Target, the ATP synthase epsilon chain from Fusobacterium: MATSFMVKVVTPTKVVLEQEADFLLVRTTEGDMGILGNHFPLVAALADGQMKIRKDKREKFFRVEGGFIEISNNQVTILSNQAYPQEERVI

Starting nanobody binder, numbered sequentially rather than by an antibody scheme: QLQLVESGGGLVQAGGSLRLSCTASGSLNEMGWFRQGPGKEREFVAVIWVSGGVTYYVDSVKGRFTISRDNAKNTLYLQMNSLKSEDTAVYYCAALPYSSGGRLYWGKGTRVTVSS

Predicted starting complex, target first:
Amino acid sequence: MATSFMVKVVTPTKVVLEQEADFLLVRTTEGDMGILGNHFPLVAALADGQMKIRKDKREKFFRVEGGFIEISNNQVTILSNQAYPQEERVI
Amino acid sequence: QLQLVESGGGLVQAGGSLRLSCTASGSLNEMGWFRQGPGKEREFVAVIWVSGGVTYYVDSVKGRFTISRDNAKNTLYLQMNSLKSEDTAVYYCAALPYSSGGRLYWGKGTRVTVSS
């Protein structure tokens, strides 16, 4: 049973994503990071790379180009200059 | 090396206003404000992008706080109106350098205390 958390991805032009997740994978400047519910607080710089967000059996993939990730209070906010969807799949 | 210097914190009564400033030593794509209240985790408050002046705020401050910047002075501002005791925190300026692979830079913080 996976604990869900809210994810927002924000760029200068729009909120690209606002949904619940049970897993989030991002690329930070220190390496890839997998995030589950109730993650400890964190602020980190993002590298250019792919982000994967999973809720139940649906996975969505995004390209994210730099920015910040902030985790607190079971919420994740990603602030990026550019982010856009790539693909989705049911697993 | 990028440096960030905050100022403008202080003691203010609930319902009052305060303006924070943060001066950066270089140009940046995004600058923003974070805060850490007593016994709480550091949380996002507001961000402004260099292109177009686009802004984004955490829900708890929308309509009360305004982020802005003066690009000629490399200075970020946070105008805080209708302050509440819940806004009591150390406020931190943050910046991501323009180069790829960005590095987080933090100021030392400025304390804001809102008394009821």
């Amino acid at each position: 049973m996976a604990t869900s958390f809210m994810v927002k991805v924000v760029t200068p032009t729009k909120v690209v994503l606002e949904q619940e997740a049970d897993f989030l994978l991002v690329r930070t400047t220190e390496g890839d990071m997998g995030i589950l519910g109730n993650h400890f607080p964190l602020v980190a710089a993002l590298a250019d790379g792919q982000m994967k967000i999973r809720k139940d059996k649906r996975e969505k993939f995004f390209r994210v180009e730099g920015g910040f990730i902030e985790i607190s209070n079971n919420q994740v906010t990603i602030l990026s200059n550019q982010a856009y969807p790539q693909e989705e799949r049911v697993i | 090396q990028l440096q960030l210097v905050e100022s403008g914190g202080g003691l203010v009564q609930a319902g009052g206003s305060l303006r924070l400033s943060c001066t950066a030593s270089g140009s940046l794509n995004e600058m923003g404000w974070f805060r850490q209240g007593p016994g709480k985790e550091r949380e996002f408050v507001a961000v402004i992008w260099v292109s177009g002046g686009v802004t984004y705020y955490v829900d708890s401050v929308k309509g009360r706080f305004t982020i802005s910047r003066d690009n000629a002075k490399n200075t970020l501002y946070l105008q805080m109106n209708s302050l509440k005791s819940e806004d009591t925190a150390v406020y931190y300026c943050a910046a991501l350098p323009y180069s790829s692979g960005g590095r987080l830079y933090w100021g030392k913080g400025t304390r804001v205390t809102v008394s009821s």

All structures and binding effects described here were computed, not measured.

## Design 1: Y56->G

The starting design served as the first reference. Its Y56 lay against V10 and L79, two hydrophobic residues on the target's strands. With Y56->G, predicted affinity was much lower. No reliable binding pose emerged, but glycine has no side chain, so losing the ring's cover over that patch was the likely cause.

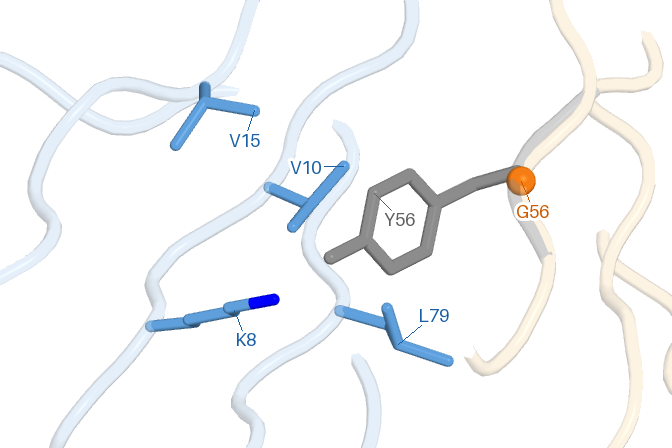
Y56->G overlaid on the reference pose, with the old side chain in gray, the new residue in orange and target K8, V10, V15 and L79 in blue. The close-ups each come from a single predicted structure, whose polar contacts are dashed; the text goes by what most predictions agree on, which may be fewer bonds.

## Design 2: L96->M

L96->M changed a leucine in the binder's CDR3 loop that rested on target G67 and F68. Predicted affinity was essentially unchanged, and the edit was not kept. Methionine held on to F68 but not G67, and binder W49 lost its hydrogen bond to target N81. Another hydrophobic side chain of similar size apparently served about as well.

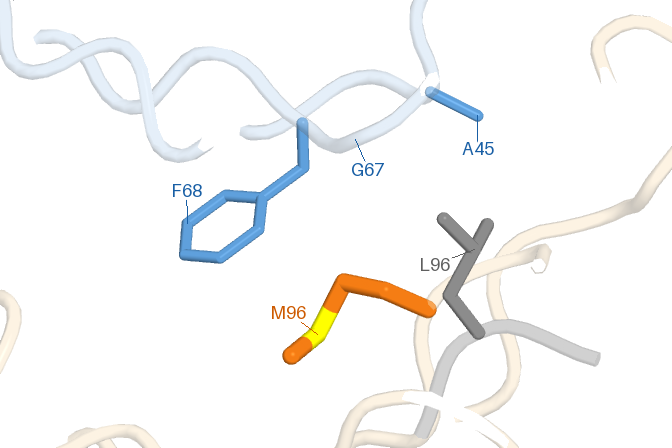
L96->M beside target A45, G67 and F68.

## Design 3: E30->I/W49->L

Binder E30 touched target F68, while W49 spread across target V10, T11, P12 and L79 and hydrogen-bonded to N81. E30->I/W49->L gave lower predicted affinity and an uncertain pose. Leucine offers neither tryptophan's broad face nor its ring NH, a plausible cost, although the two edits were not separated.

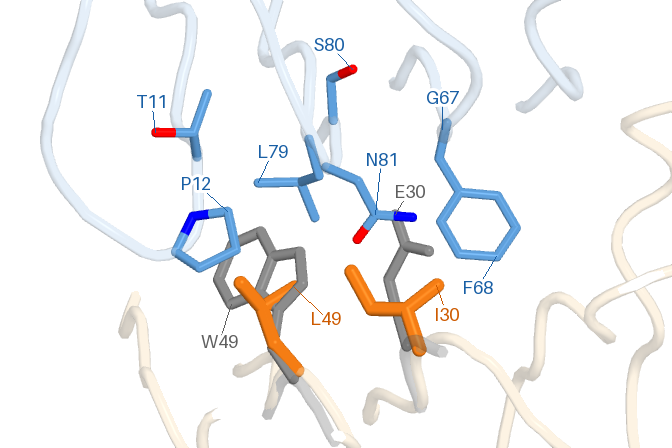
E30->I/W49->L overlaid on the reference pose, with target T11, P12, G67, F68, L79, S80 and N81.

## Design 4: A95->Y/L96->M

This design paired A95->Y, at a binder alanine that only grazed target F68, with L96->M, at the leucine against target G67 and F68. Predicted affinity came out lower, and the binder could not be placed reliably. Since L96->M alone had been neutral, suspicion fell on the tyrosine, which may have been too bulky for the site.

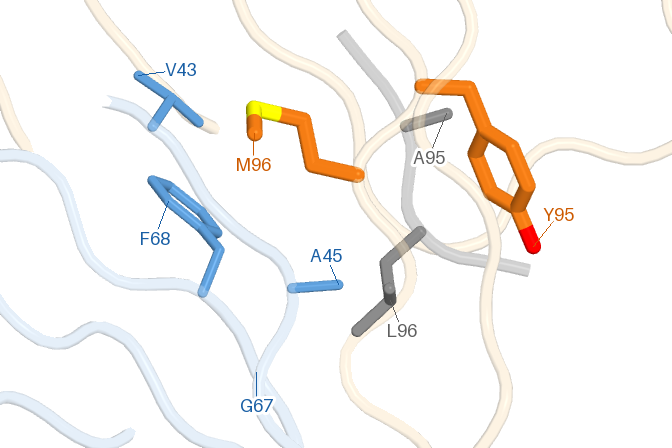
A95->Y/L96->M near target V43, A45, G67 and F68.

## Design 5: Y56->I

Y56->I exchanged the binder's ring over target V10 and L79 for a branched aliphatic side chain. The result was much lower predicted affinity, with no dependable pose. Hydrophobicity alone therefore seemed insufficient here, and the reach or flat face of an aromatic ring probably mattered.

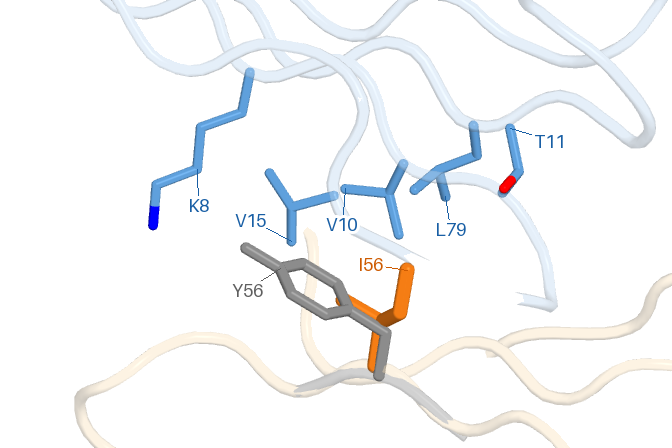
Y56->I overlaid on the reference pose, with target K8, V10, T11, V15 and L79.

## Design 6: Y56->I/G102->Y

Here Y56->I, at the contact with target V10 and L79, was joined by G102->Y, at a CDR3 glycine that brushed target T29 and A45. Predicted affinity was again much lower than for the reference, and the pose was unresolved. Y56->I had done as much alone, so the new tyrosine evidently offered no rescue.

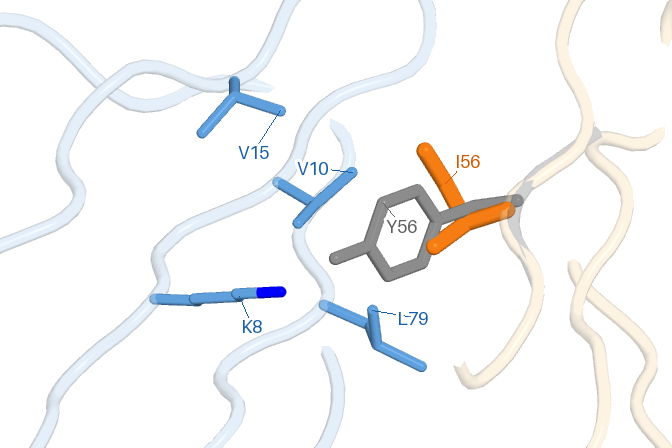
Y56->I from this pair, overlaid on the reference pose near target K8, V10, V15 and L79.

## Design 7: V54->L/G101->E

V54->L/G101->E altered a CDR2 valine that leaned on the target's loop residue P12 and a CDR3 glycine that scarcely reached target T29. Predicted affinity stayed about level, and the reference was retained. Leucine still met P12, and the glutamate found no lasting partner, so neither appeared to add a useful interaction.

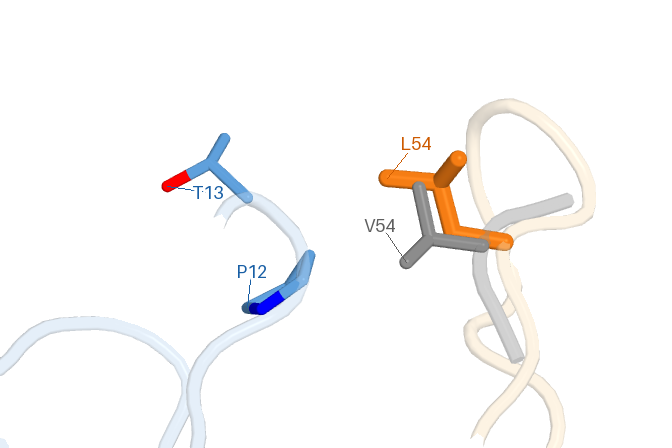
V54->L beside target P12 and T13.

## Design 8: V54->S

V54->S put a small polar residue in place of the same valine on target P12. Predicted affinity was higher, and this design became the reference. Serine preserved the contact and added a hydrogen bond to the P12 backbone. That bond probably explained the gain: a proline's carbonyl can accept a hydrogen bond from a hydroxyl, whereas valine and leucine side chains have none to donate.

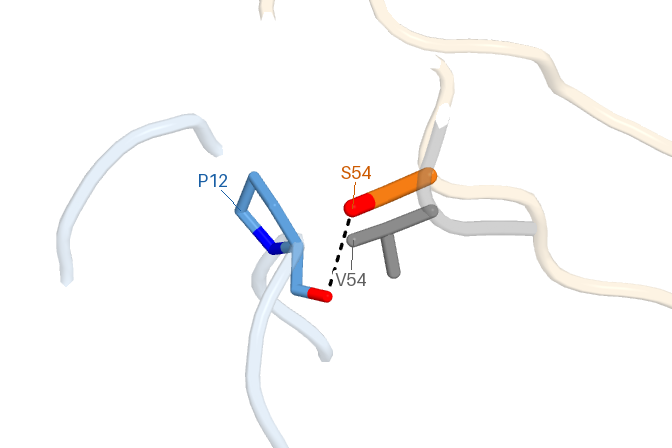
V54->S beside target P12.

## Design 9: W49->F/L104->A

With S54 in place, W49->F/L104->A shrank two binder side chains. W49 had covered target V10, T11, P12 and L79 and bonded to N81, while L104 had sat against target V43 and A44. Predicted affinity was much lower, and no trustworthy pose remained. Reduced packing at either patch could have been responsible.

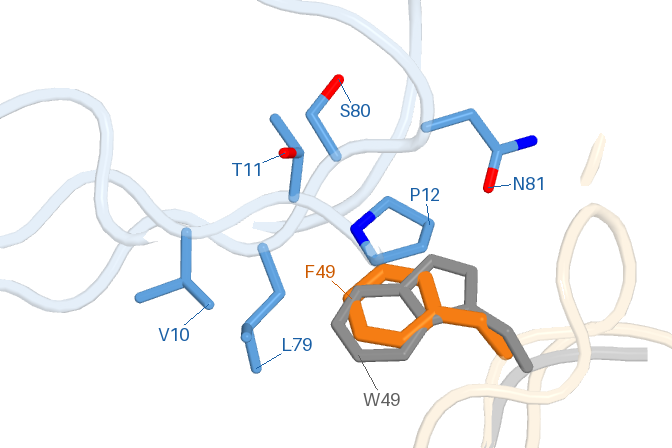
W49->F overlaid on the reference pose, with target V10, T11, P12, L79, S80 and N81.

## Design 10: W49->F/G102->A

W49->F/G102->A combined the same tryptophan replacement with an added methyl group at binder G102, which lightly touched target A45. This design also had much lower predicted affinity and no reliable pose. L104 was intact this time, which pointed toward W49->F, though alanine might also have restricted the CDR3 backbone.

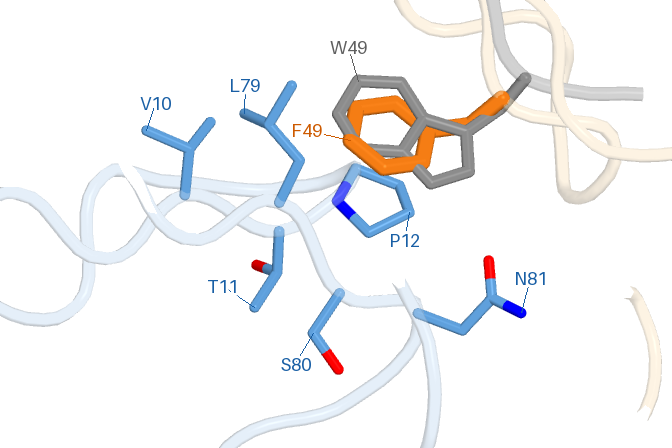
W49->F among target V10, T11, P12, L79, S80 and N81.

## Design 11: W49->F/S100->E

In W49->F/S100->E, the accompanying edit fell on a binder serine with no persistent target contact. Once more, predicted affinity was much lower and the pose uncertain. The new charge could have played a part, but the recurring loss of tryptophan's packing and hydrogen bond was the simpler explanation.

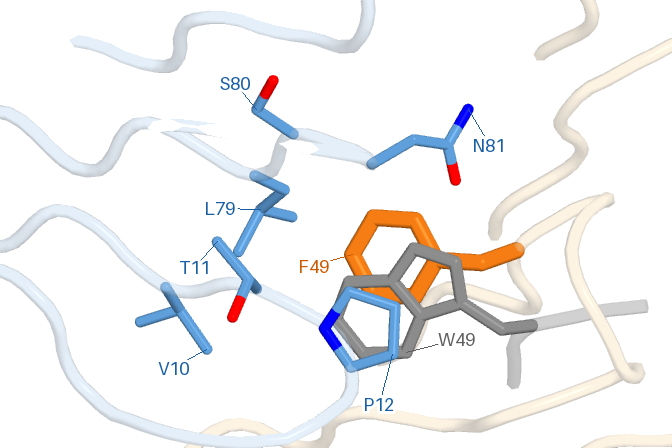
W49->F with target V10, T11, P12, L79, S80 and N81 around it.

## Design 12: Y56->W

Y56->W enlarged a binder ring that, in the current reference, contacted target V10. Predicted affinity was lower. Tryptophan reached both V10 and L79, binder F44 gained contact with target T77, and binder W49 added packing against target N81 and a hydrogen bond to the S80 backbone. However, binder D59 lost its salt bridge to target K8, and binder Y98 lost contact with N81. The larger ring may have shifted the interface at a cost that the extra contacts did not repay.

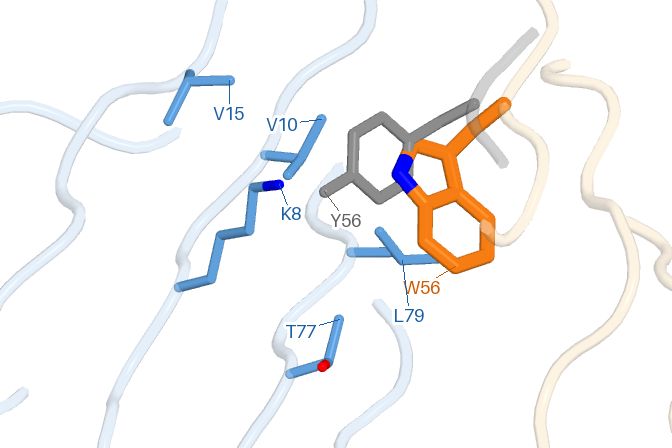
Y56->W near target K8, V10, V15, T77 and L79.

## Design 13: W49->F/Y98->F

W49->F/Y98->F replaced the same tryptophan and removed the hydroxyl from binder Y98, which lay along target G67, F68, L79, S80 and N81. Much lower predicted affinity followed, without a dependable pose. W49->F was never tested alone, but its poor showing with four different partners suggested that phenylalanine could not stand in for tryptophan. The value of the Y98 hydroxyl remained unknown.

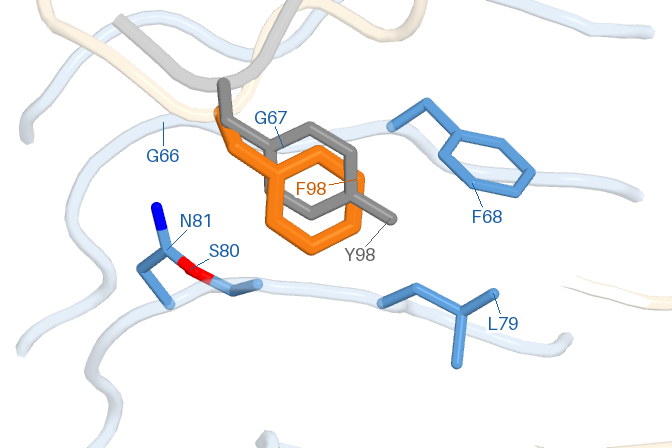
Y98->F beside target G66, G67, F68, L79, S80 and N81.

## Design 14: G52->L/Y56->F

G52->L/Y56->F added a side chain at a CDR2 glycine with no stable target contact and took the hydroxyl off the ring on target V10. Predicted affinity was higher, and both edits entered the reference. L52 reached target P12, while F56 lay against target K8 and V10.

Elsewhere, binder N29 gained a hydrogen bond to target N81, binder E30 met target F68, and binder W49 moved its hydrogen bond from N81 to the target's S80 backbone. The binder's D59 salt bridge to K8 and its Y98 contact with N81 were lost. Added packing on P12 with an aromatic ring retained at 56 may have helped, but neither edit could be credited alone.

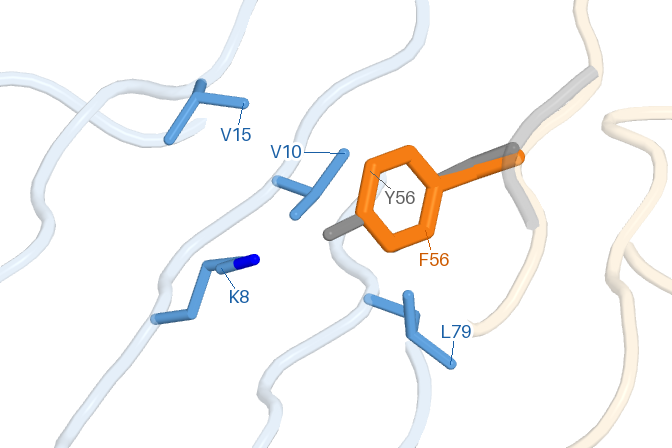
Y56->F near target K8, V10, V15 and L79.

## Design 15: N29->V/G102->S

N29->V/G102->S changed the CDR1 asparagine now bonded to target N81 and the glycine skimming target T29 and A45. Predicted affinity was much lower, and the binder had no well-defined placement. Valine's side chain cannot form that hydrogen bond, and serine may have disturbed a loop shape that relied on glycine. Either could have contributed.

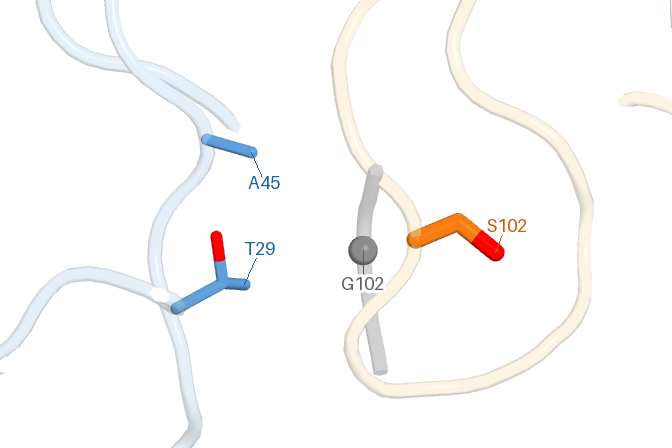
G102->S beside target T29 and A45.

## Design 16: L52->E/F56->Y

L52->E/F56->Y put a charge at the binder leucine on target P12 and returned the hydroxyl to the ring on target K8 and V10. The pair gave higher predicted affinity and was kept. E52 still touched P12, plausibly through its methylene groups. Y56 retained both contacts and added a hydrogen bond to K8, and the backbone of binder S99 bonded to target N81. These bonds offered a likely reason, although glutamate may also have suited a partly exposed site better than leucine.

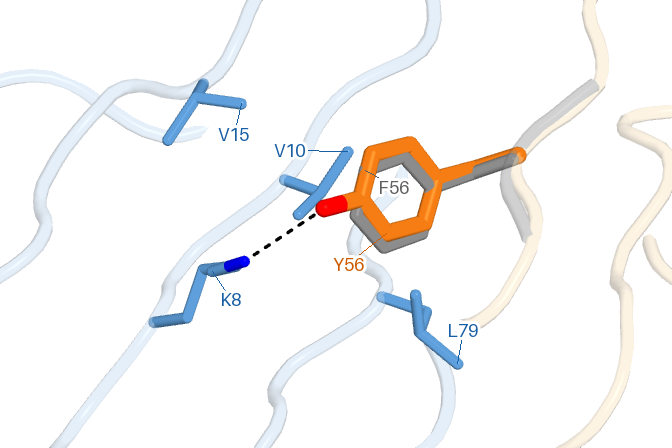
F56->Y near target K8, V10, V15 and L79.

## The resulting binder

Design 16 was the best overall, with much higher predicted affinity than the start from the net edits G52->E/V54->S.

Its sequence: QLQLVESGGGLVQAGGSLRLSCTASGSLNEMGWFRQGPGKEREFVAVIWVSEGSTYYVDSVKGRFTISRDNAKNTLYLQMNSLKSEDTAVYYCAALPYSSGGRLYWGKGTRVTVSS

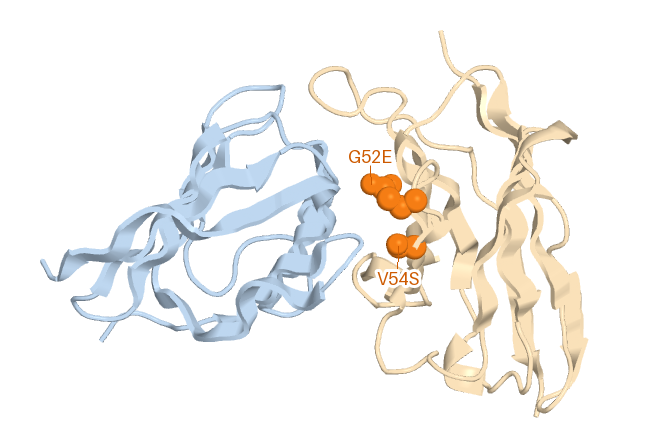
The whole final complex, with the target in pale blue, the binder in pale orange and side chains differing from the start as orange spheres.

The predictions favored aromatic cover over the target's V10, P12 and L79 region, supplied by tryptophan at binder position 49 and tyrosine at 56, where phenylalanine also seemed acceptable. Around these rings they favored hydrogen-bonding partners: binder S54 for the target's P12 backbone, the Y56 hydroxyl for target K8, and probably binder N29 for target N81. A side chain at binder 52 long enough to reach P12 accompanied both later gains.

A second, largely hydrophobic patch around target V43 and F68 was covered by binder F34, V47, L96, L104 and W106, with F44 nearby on target E70 and L79. Most of these binder positions were never varied, so the case for keeping them hydrophobic rested mainly on modelled contacts.

The predictions disfavored glycine, isoleucine or tryptophan at binder 56 and, on the evidence of paired edits, smaller residues at 49 or a bulky one at 95. Overall, they favored preserving the fit of the aromatic rings and adding well-placed hydrogen bonds at their edges.